An antibody Fv against fructose PTS transporter subunit IIA

A glutamate at the end of a helix was the most distinctive residue of this site, with all three heavy-chain CDR loops of the starting antibody converging on it. It belonged to the target, fructose PTS transporter subunit IIA from Bacillota. All structures and binding effects described here were computed, and none was tested experimentally.

Target sequence: MIRKELVFVDEEVDSQSEAIEKLVHQAVQLQVIEDEESFLKAIYRREEEFSTAVGFGVAIPHGMSDTVREAFVGFMKPKHTILWGNEQKEVDLLFMIGVPESRKNVIHLKLISQISKNLMKQEFREKLLACKNNDEAFQYLEKINEDIAKELN

Starting Fv: VH: QVQLVQSGAEVKKPGASVKVSCKASGYTFTDQGMHWVRQAPGQGLEWMGYIDLLFGIASYHQNFKDRVTMTRDTSISTAYMELSRLRSDDTAVYYCARPDYEDERDTAMAIWGQGTTVTVSS VL: DIVMSQSPSSLSASVGDRVTITCKSSQSLLSKKQGKNLLAWYQQKPGKSPKLLIYWASDRASGVPDRFSGSGSGTDFTLTISSLQPEDFATYYCQQRLSGVTFGQGTKLEIK

Modelled complex:
Amino acid sequence: MIRKELVFVDEEVDSQSEAIEKLVHQAVQLQVIEDEESFLKAIYRREEEFSTAVGFGVAIPHGMSDTVREAFVGFMKPKHTILWGNEQKEVDLLFMIGVPESRKNVIHLKLISQISKNLMKQEFREKLLACKNNDEAFQYLEKINEDIAKELN
Amino acid sequence: QVQLVQSGAEVKKPGASVKVSCKASGYTFTDQGMHWVRQAPGQGLEWMGYIDLLFGIASYHQNFKDRVTMTRDTSISTAYMELSRLRSDDTAVYYCARPDYEDERDTAMAIWGQGTTVTVSS
Amino acid sequence: DIVMSQSPSSLSASVGDRVTITCKSSQSLLSKKQGKNLLAWYQQKPGKSPKLLIYWASDRASGVPDRFSGSGSGTDFTLTISSLQPEDFATYYCQQRLSGVTFGQGTKLEIK
Repeated sequence: MIRKELVFVDEEVDSQSEAIEKLVHQAVQLQVIEDEESFLKAIYRREEEFSTAVGFGVAIPHGMSDTVREAFVGFMKPKHTILWGNEQKEVDLLFMIGVPESRKNVIHLKLISQISKNLMKQEFREKLLACKNNDEAFQYLEKINEDIAKELN
Repeated sequence: QVQLVQSGAEVKKPGASVKVSCKASGYTFTDQGMHWVRQAPGQGLEWMGYIDLLFGIASYHQNFKDRVTMTRDTSISTAYMELSRLRSDDTAVYYCARPDYEDERDTAMAIWGQGTTVTVSS
Repeated sequence: DIVMSQSPSSLSASVGDRVTITCKSSQSLLSKKQGKNLLAWYQQKPGKSPKLLIYWASDRASGVPDRFSGSGSGTDFTLTISSLQPEDFATYYCQQRLSGVTFGQGTKLEIK
């Protein structure tokens, strides 16, 4: 589920950790995550396995934790490109995904997979990069989210 | 018991493609990613790439990125590696491997499949 | 790619010998975030899959005998077998995972 309050366009962040922490903090404020430290640990543990910078200036920081009340997707287009992971790859788009530890809901996995497929499309990335504010990005992402939900039903 | 079981040996002609499977059991398939590593006869280990099994997004070594595709089917806990436009120097044993996160320690490639021999000959 | 160079390429030794194998990387393998050197050692016997021996340069994997130890940091790493056993004759590989994954070319340990 993509939340309007988890969409940030032209956000002033200078680093991977700052970007991750801003999104996690907001998710805690929305009570989608119960404990900030626990979810940050899950994010960084996944990052340590292999960087979530997936190419084309895109990063997908994600974690599975019992502190996540419901699956969520956050989005950020930093104002300036930031360096990501040990490889220091340039990132200009990032999607944060949190998933509850319970994997009973197959719909979450399908939704995450569809978001990932769209991120690999150049036209999709270009539209997100051209967004001027949070509302514009959210409206575009909400349309994609609706199309994905329609396919799952 | 954590286990990775790979598909059987393949014999291919130059120019063909091969798709190797790696079926996981004994753990939740999407908890960790999967590496693919190959080894030509009498040679060392060569990393081919990594796939995030939750998202199905792969990162490929530059030597393979134009010819390799890594995918998965979460419904049957199976990862796949497909190598196209095969050449005789693609003759190798192909392995899938994953980390073992004992006590949240990142242990590198602790768990390996048994390997799949792919022979490319005219 | 980070280049991994192993030395020697091969060696012969007797049961009971102390053996050292070195691995040098083209850049530091220290992860600032983890505070660990992202260097591993593997053992491989003919016809078998590699077996993880050491990760984080010095930590033994589960079930690995005490005679195997890893040391070093930054760019220079060593695998030591303190008293060679008959089952230790194999090929050994180092591996970095700081930036992508790269293996050393291997060191073949043969019985004398």

Residues were numbered sequentially along each chain. Each variant was built on and compared with the baseline, the best design up to that point.

Light-chain Leu98Asn/Gly100Ser changed CDR-L3, where the leucine had rested against target Asn86 and the glycine backbone had hydrogen-bonded to target Glu87. With these mutations, the complex was predicted to form less readily. The new asparagine hydrogen-bonded to Asn86 and the serine kept the backbone bond, but heavy-chain Tyr50 lost its bond to target Arg46. A polar contact may have been a poor substitute for packing, although neither mutation was tested alone.

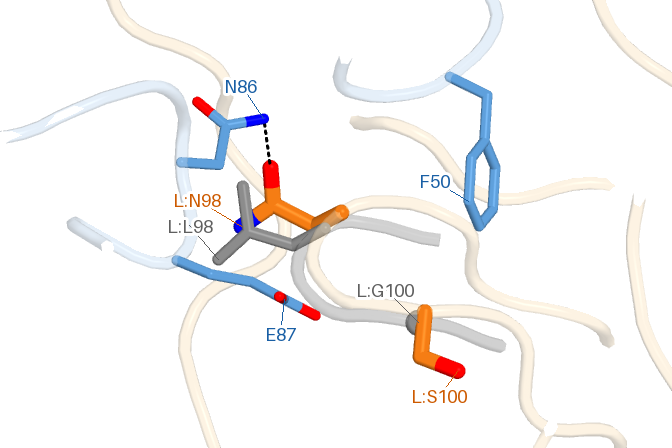
Light-chain Leu98Asn/Gly100Ser, with old side chains in gray, new ones in orange, and target Phe50, Asn86 and Glu87 in blue. These views use one predicted model apiece and draw its polar contacts as dashes; the text counts only contacts that most of the models share.

Heavy-chain Thr28Trp/light-chain Gln34Lys replaced a threonine hydrogen-bonded to target Arg103 and a glutamine lying against target Glu48. Predicted affinity fell sharply. The tryptophan packed against Arg103 and the lysine formed a salt bridge with Glu48, but heavy-chain Tyr50, Leu54 and Ser59 lost contacts with target Arg46, Leu109 and Phe50, respectively. Disturbing CDR-H2 probably outweighed the new charge pair.

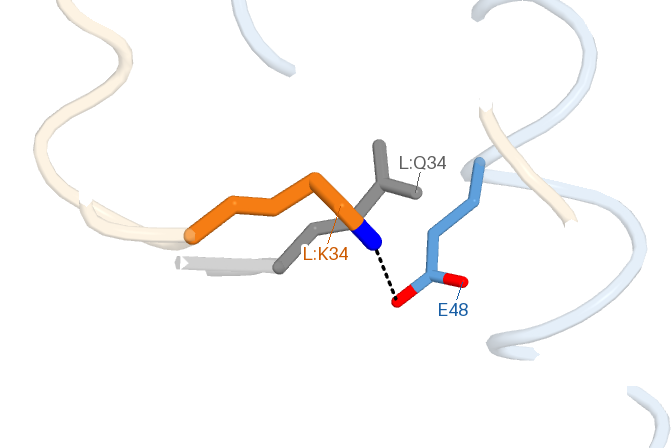
Light-chain Gln34Lys beside target Glu48.

Heavy-chain Tyr50His altered a CDR-H2 residue that had hydrogen-bonded to target Arg46 and Glu49, the central glutamate, and packed against Glu49 and Phe50. Its computed influence on binding was about neutral, and the baseline stood. Histidine kept the Glu49 bond and the Phe50 packing, suggesting that a smaller polar ring could do the essential work.

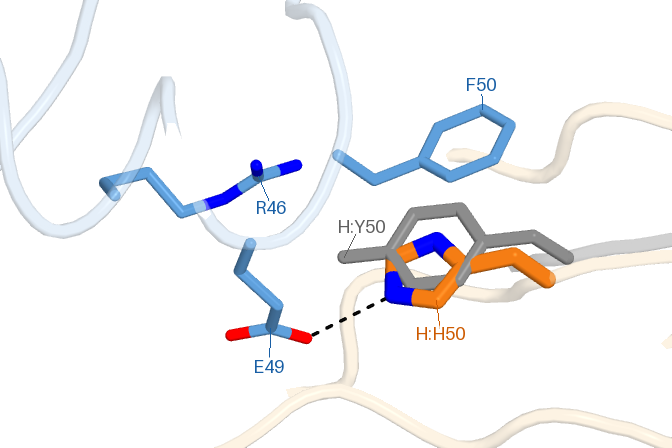
Heavy-chain Tyr50His with target Arg46, Glu49 and Phe50.

Heavy-chain Phe55Tyr/Ile57Leu involved a largely hydrophobic patch. The phenylalanine had touched target Ile60, His62, Ile97, Ile112 and Ser116, and the isoleucine target Val54 and Ser116. The complex was expected to form less readily. Those contacts survived, the tyrosine added a hydrogen bond to His62 and the leucine reached target Met120, but heavy-chain Leu54 left target Leu109. Accommodating a hydroxyl in this patch may have been costly, though the leucine could also have contributed.

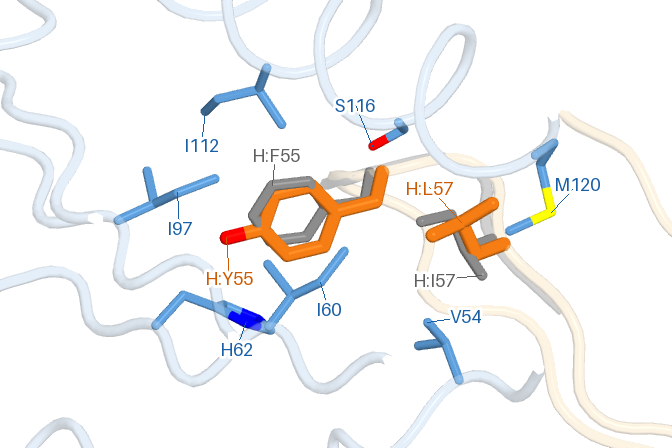
Heavy-chain Phe55Tyr/Ile57Leu among target Val54, Ile60, His62, Ile97, Ile112, Ser116 and Met120.

Heavy-chain Asp106Val/light-chain Leu98Phe replaced a CDR-H3 aspartate that had grazed target Glu48 and Glu49, along with the leucine against target Asn86. Predicted affinity rose, and this variant became the baseline. The phenylalanine packed against Asn86 and bonded to it through the backbone, while the valine found no stable partner. Heavy-chain Thr107 met Glu49, and heavy-chain Tyr101 left target Arg45. The gain could have come from removing a negative charge near the glutamates, from the larger ring, or from both.

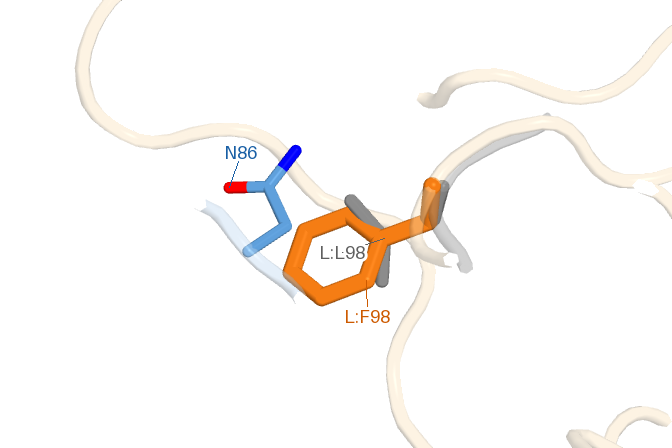
Light-chain Leu98Phe beside target Asn86.

Light-chain Gln34His exchanged the CDR-L1 glutamine that lay against target Glu48. The mutation was predicted to disfavor binding. Histidine touched the same glutamate, so the contacts did not explain the loss.

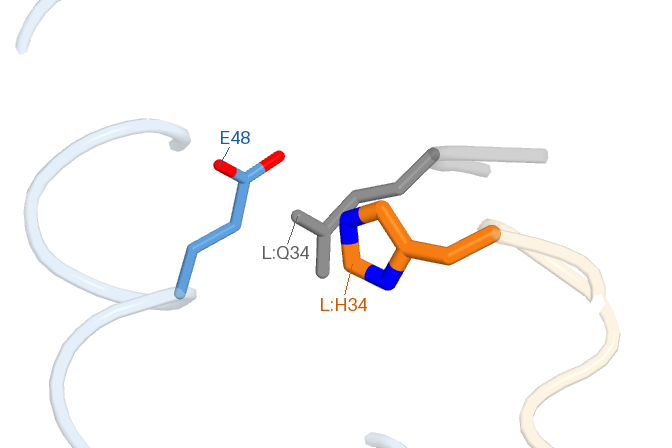
Light-chain Gln34His beside target Glu48.

Heavy-chain Gly33Leu added a side chain in CDR-H1, where the glycine backbone had hydrogen-bonded to target Glu49. The modelled complex formed less readily. Leucine pressed against target Arg46, Glu49 and Phe50, and contacts appeared in CDR-H3 and CDR-L3. However, the backbone bond vanished, heavy-chain Tyr50 lost Glu49 and heavy-chain Trp47 lost Phe50. The added bulk apparently displaced well-placed interactions at the center of the site.

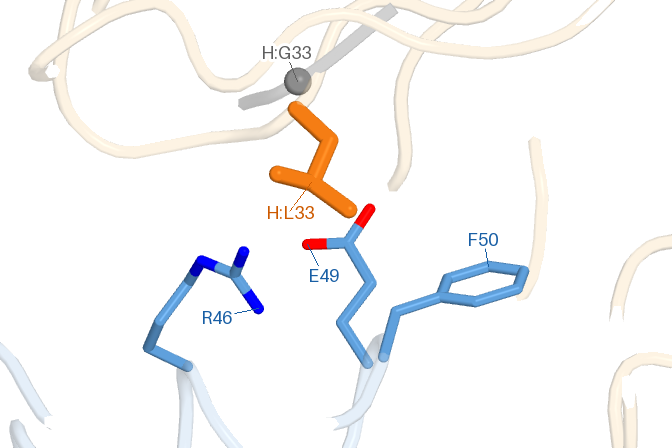
Heavy-chain Gly33Leu with target Arg46, Glu49 and Phe50.

Heavy-chain Thr107Lys put a positive charge where the CDR-H3 threonine had touched target Glu49. Computed affinity fell. Lysine lay against the glutamate without forming a salt bridge, while heavy-chain Pro99 lost Glu49 and heavy-chain Ile57 lost target Ser116. The long side chain probably unsettled the fit without a compensating charge pair.

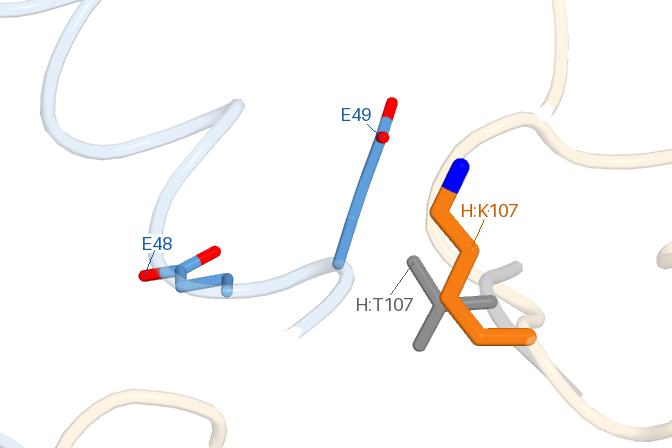
Heavy-chain Thr107Lys near target Glu48 and Glu49.

Heavy-chain Tyr50Phe/light-chain Phe98Asn changed two aromatic residues. The tyrosine had packed against target Arg46, Glu49 and Phe50 and hydrogen-bonded to Glu49, while the phenylalanine had held target Asn86 through packing and a backbone bond. Together the mutations were predicted to disfavor binding. The new heavy-chain ring still touched target Glu49 and Phe50 but made no hydrogen bond, and the asparagine kept the backbone bond while trading packing for another bond to Asn86. Either the missing hydroxyl or the lost packing could have been responsible.

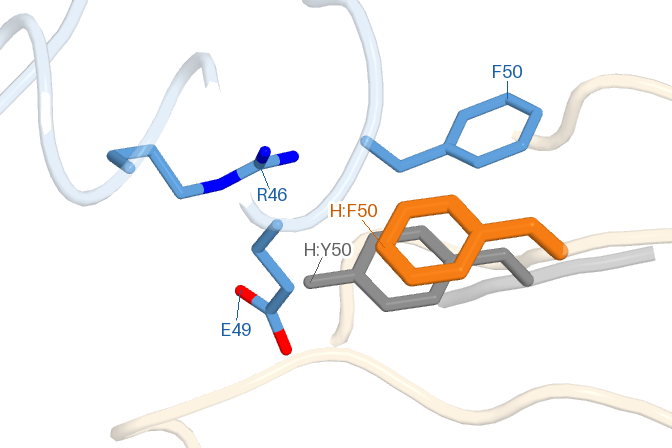
Heavy-chain Tyr50Phe with target Arg46, Glu49 and Phe50.

Heavy-chain Tyr50Lys replaced the same tyrosine, set against target Arg46, Glu49 and Phe50, with a flexible cation. The complex was predicted to form far less readily. The lysine could not be placed reliably, so its contacts were unknown. Loss of the ring and repulsion from Arg46 were plausible causes.

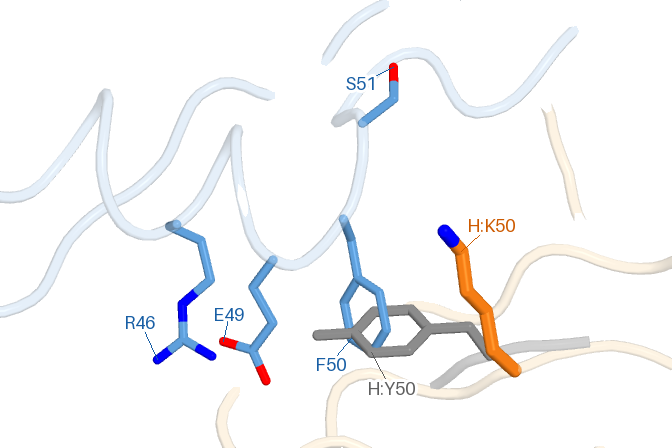
Heavy-chain Tyr50Lys near target Arg46, Glu49, Phe50 and Ser51.

Light-chain Leu38Arg/Gly100Asn changed a CDR-L1 leucine that had only brushed target Asn86 and the glycine whose backbone bonded to target Glu87. Predicted affinity stayed about where it was, and the pair was not kept. Arginine formed a salt bridge with target Glu48, and asparagine preserved the backbone bond. Light-chain Gln34 and heavy-chain Val106 gained contacts on the target's acidic stretch, while heavy-chain Thr107 lost Glu49. The cost of stripping water from charged groups may have offset the gains.

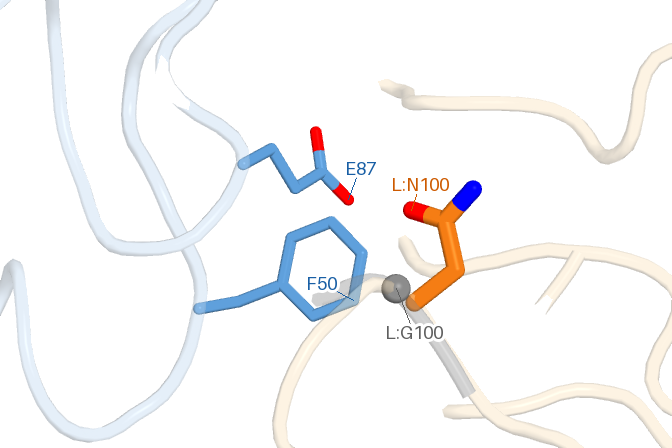
Light-chain Gly100Asn with target Phe50 and Glu87.

Heavy-chain Gln32Ser shortened a CDR-H1 residue in marginal contact with target Glu49. The mutation was predicted to favor binding and joined the baseline. Serine was just as peripheral, but heavy-chain Tyr101 now hydrogen-bonded to Glu49, and heavy-chain Val106 packed there in place of Thr107. The benefit seemed indirect, perhaps because a smaller neighbor let CDR-H3 settle around the glutamate.

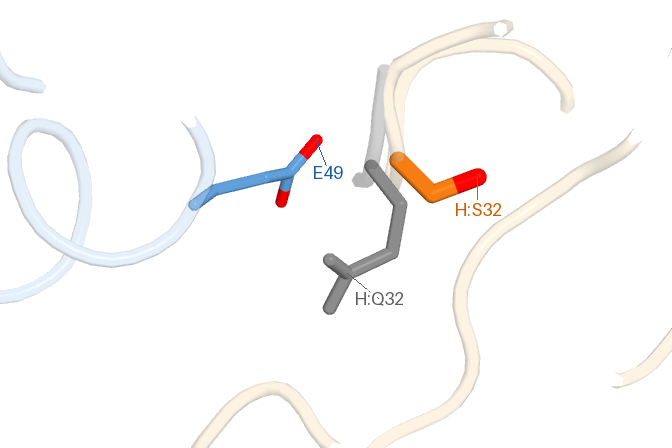
Heavy-chain Gln32Ser near target Glu49.

Heavy-chain Phe55Ile replaced the ring that, in this baseline, lay against target His62, Ile97, Val99 and Ile112. The complex was expected to form more readily, and the mutation was carried forward. Isoleucine touched target Ile60 and His62, and heavy-chain Ile57 gained target Met120. A compact, nonpolar side chain may have seated the loop better than either phenylalanine or tyrosine.

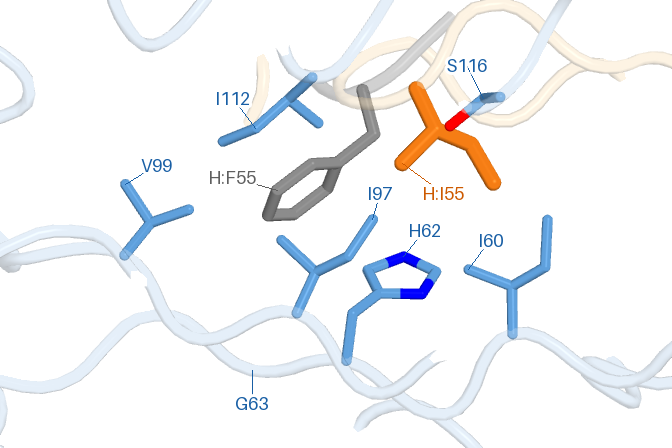
Heavy-chain Phe55Ile among target Ile60, His62, Ile97, Val99 and Ile112.

Heavy-chain Asp31Thr/Gly33Asn replaced an aspartate that had formed a salt bridge with target Arg103 while sitting near the like-charged target Glu101, and the glycine bonded to target Glu49. Predicted affinity fell. Threonine made a backbone bond to target Arg45, and asparagine hydrogen-bonded to target Arg46 and Glu49. Despite further gains elsewhere, the salt bridge was gone, and heavy-chain Trp47, Tyr50 and Leu54 lost contacts with target Phe50, Glu49 and Met64, respectively. The resemblance to heavy-chain Gly33Leu suggested crowding, though the lost salt bridge may also have mattered.

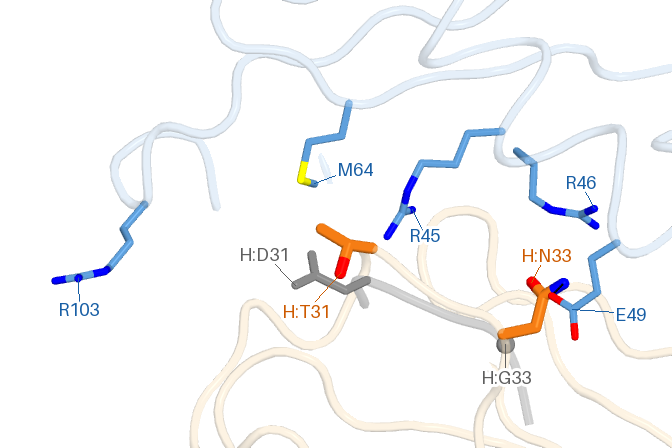
Heavy-chain Asp31Thr/Gly33Asn with target Arg45, Arg46, Glu49, Met64 and Arg103.

The best design overall carried heavy-chain Gln32Ser/Phe55Ile/Asp106Val and light-chain Leu98Phe. It was predicted to bind far better than the start, and its interface was modelled with confidence.

Final Fv: VH: QVQLVQSGAEVKKPGASVKVSCKASGYTFTDSGMHWVRQAPGQGLEWMGYIDLLIGIASYHQNFKDRVTMTRDTSISTAYMELSRLRSDDTAVYYCARPDYEDERVTAMAIWGQGTTVTVSS VL: DIVMSQSPSSLSASVGDRVTITCKSSQSLLSKKQGKNLLAWYQQKPGKSPKLLIYWASDRASGVPDRFSGSGSGTDFTLTISSLQPEDFATYYCQQRFSGVTFGQGTKLEIK

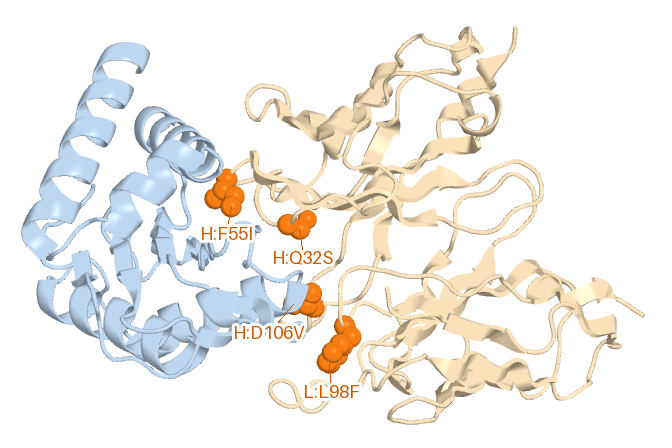
The whole final complex, with the target in pale blue, the binder in pale orange and side chains that differ from the start as orange spheres.

The predictions favored a binder that fitted closely around target Glu49 and Phe50. In the heavy chain, this meant glycine at 33, a small serine at 32 and a hydrogen-bonding ring, tyrosine or histidine, at 50, supported by His35, Trp47 and Tyr101. Isoleucines at heavy-chain 55 and 57 suited the patch around target Val54, Ile60, His62 and Met120. Heavy-chain Asp31, Asp52 and Glu104 paired with target Arg103, Arg46 and Lys41, although their individual worth was not isolated. In the light chain, the favored arrangement kept Gln34 against target Glu48 and a backbone bond from position 100 to target Glu87. Phenylalanine at light-chain 98 and uncharged valine at heavy-chain 106 were favored as a pair.

The predictions argued against bulk at heavy-chain 33, lysine at heavy-chain 50 or 107 and histidine at light-chain 34. Less certainly, since they appeared only in pairs, they also argued against tyrosine at heavy-chain 55, lysine at light-chain 34 and asparagine at light-chain 98. Added hydrogen bonds and salt bridges brought no predicted gain when the existing fit around target Glu49 and Phe50 was disturbed.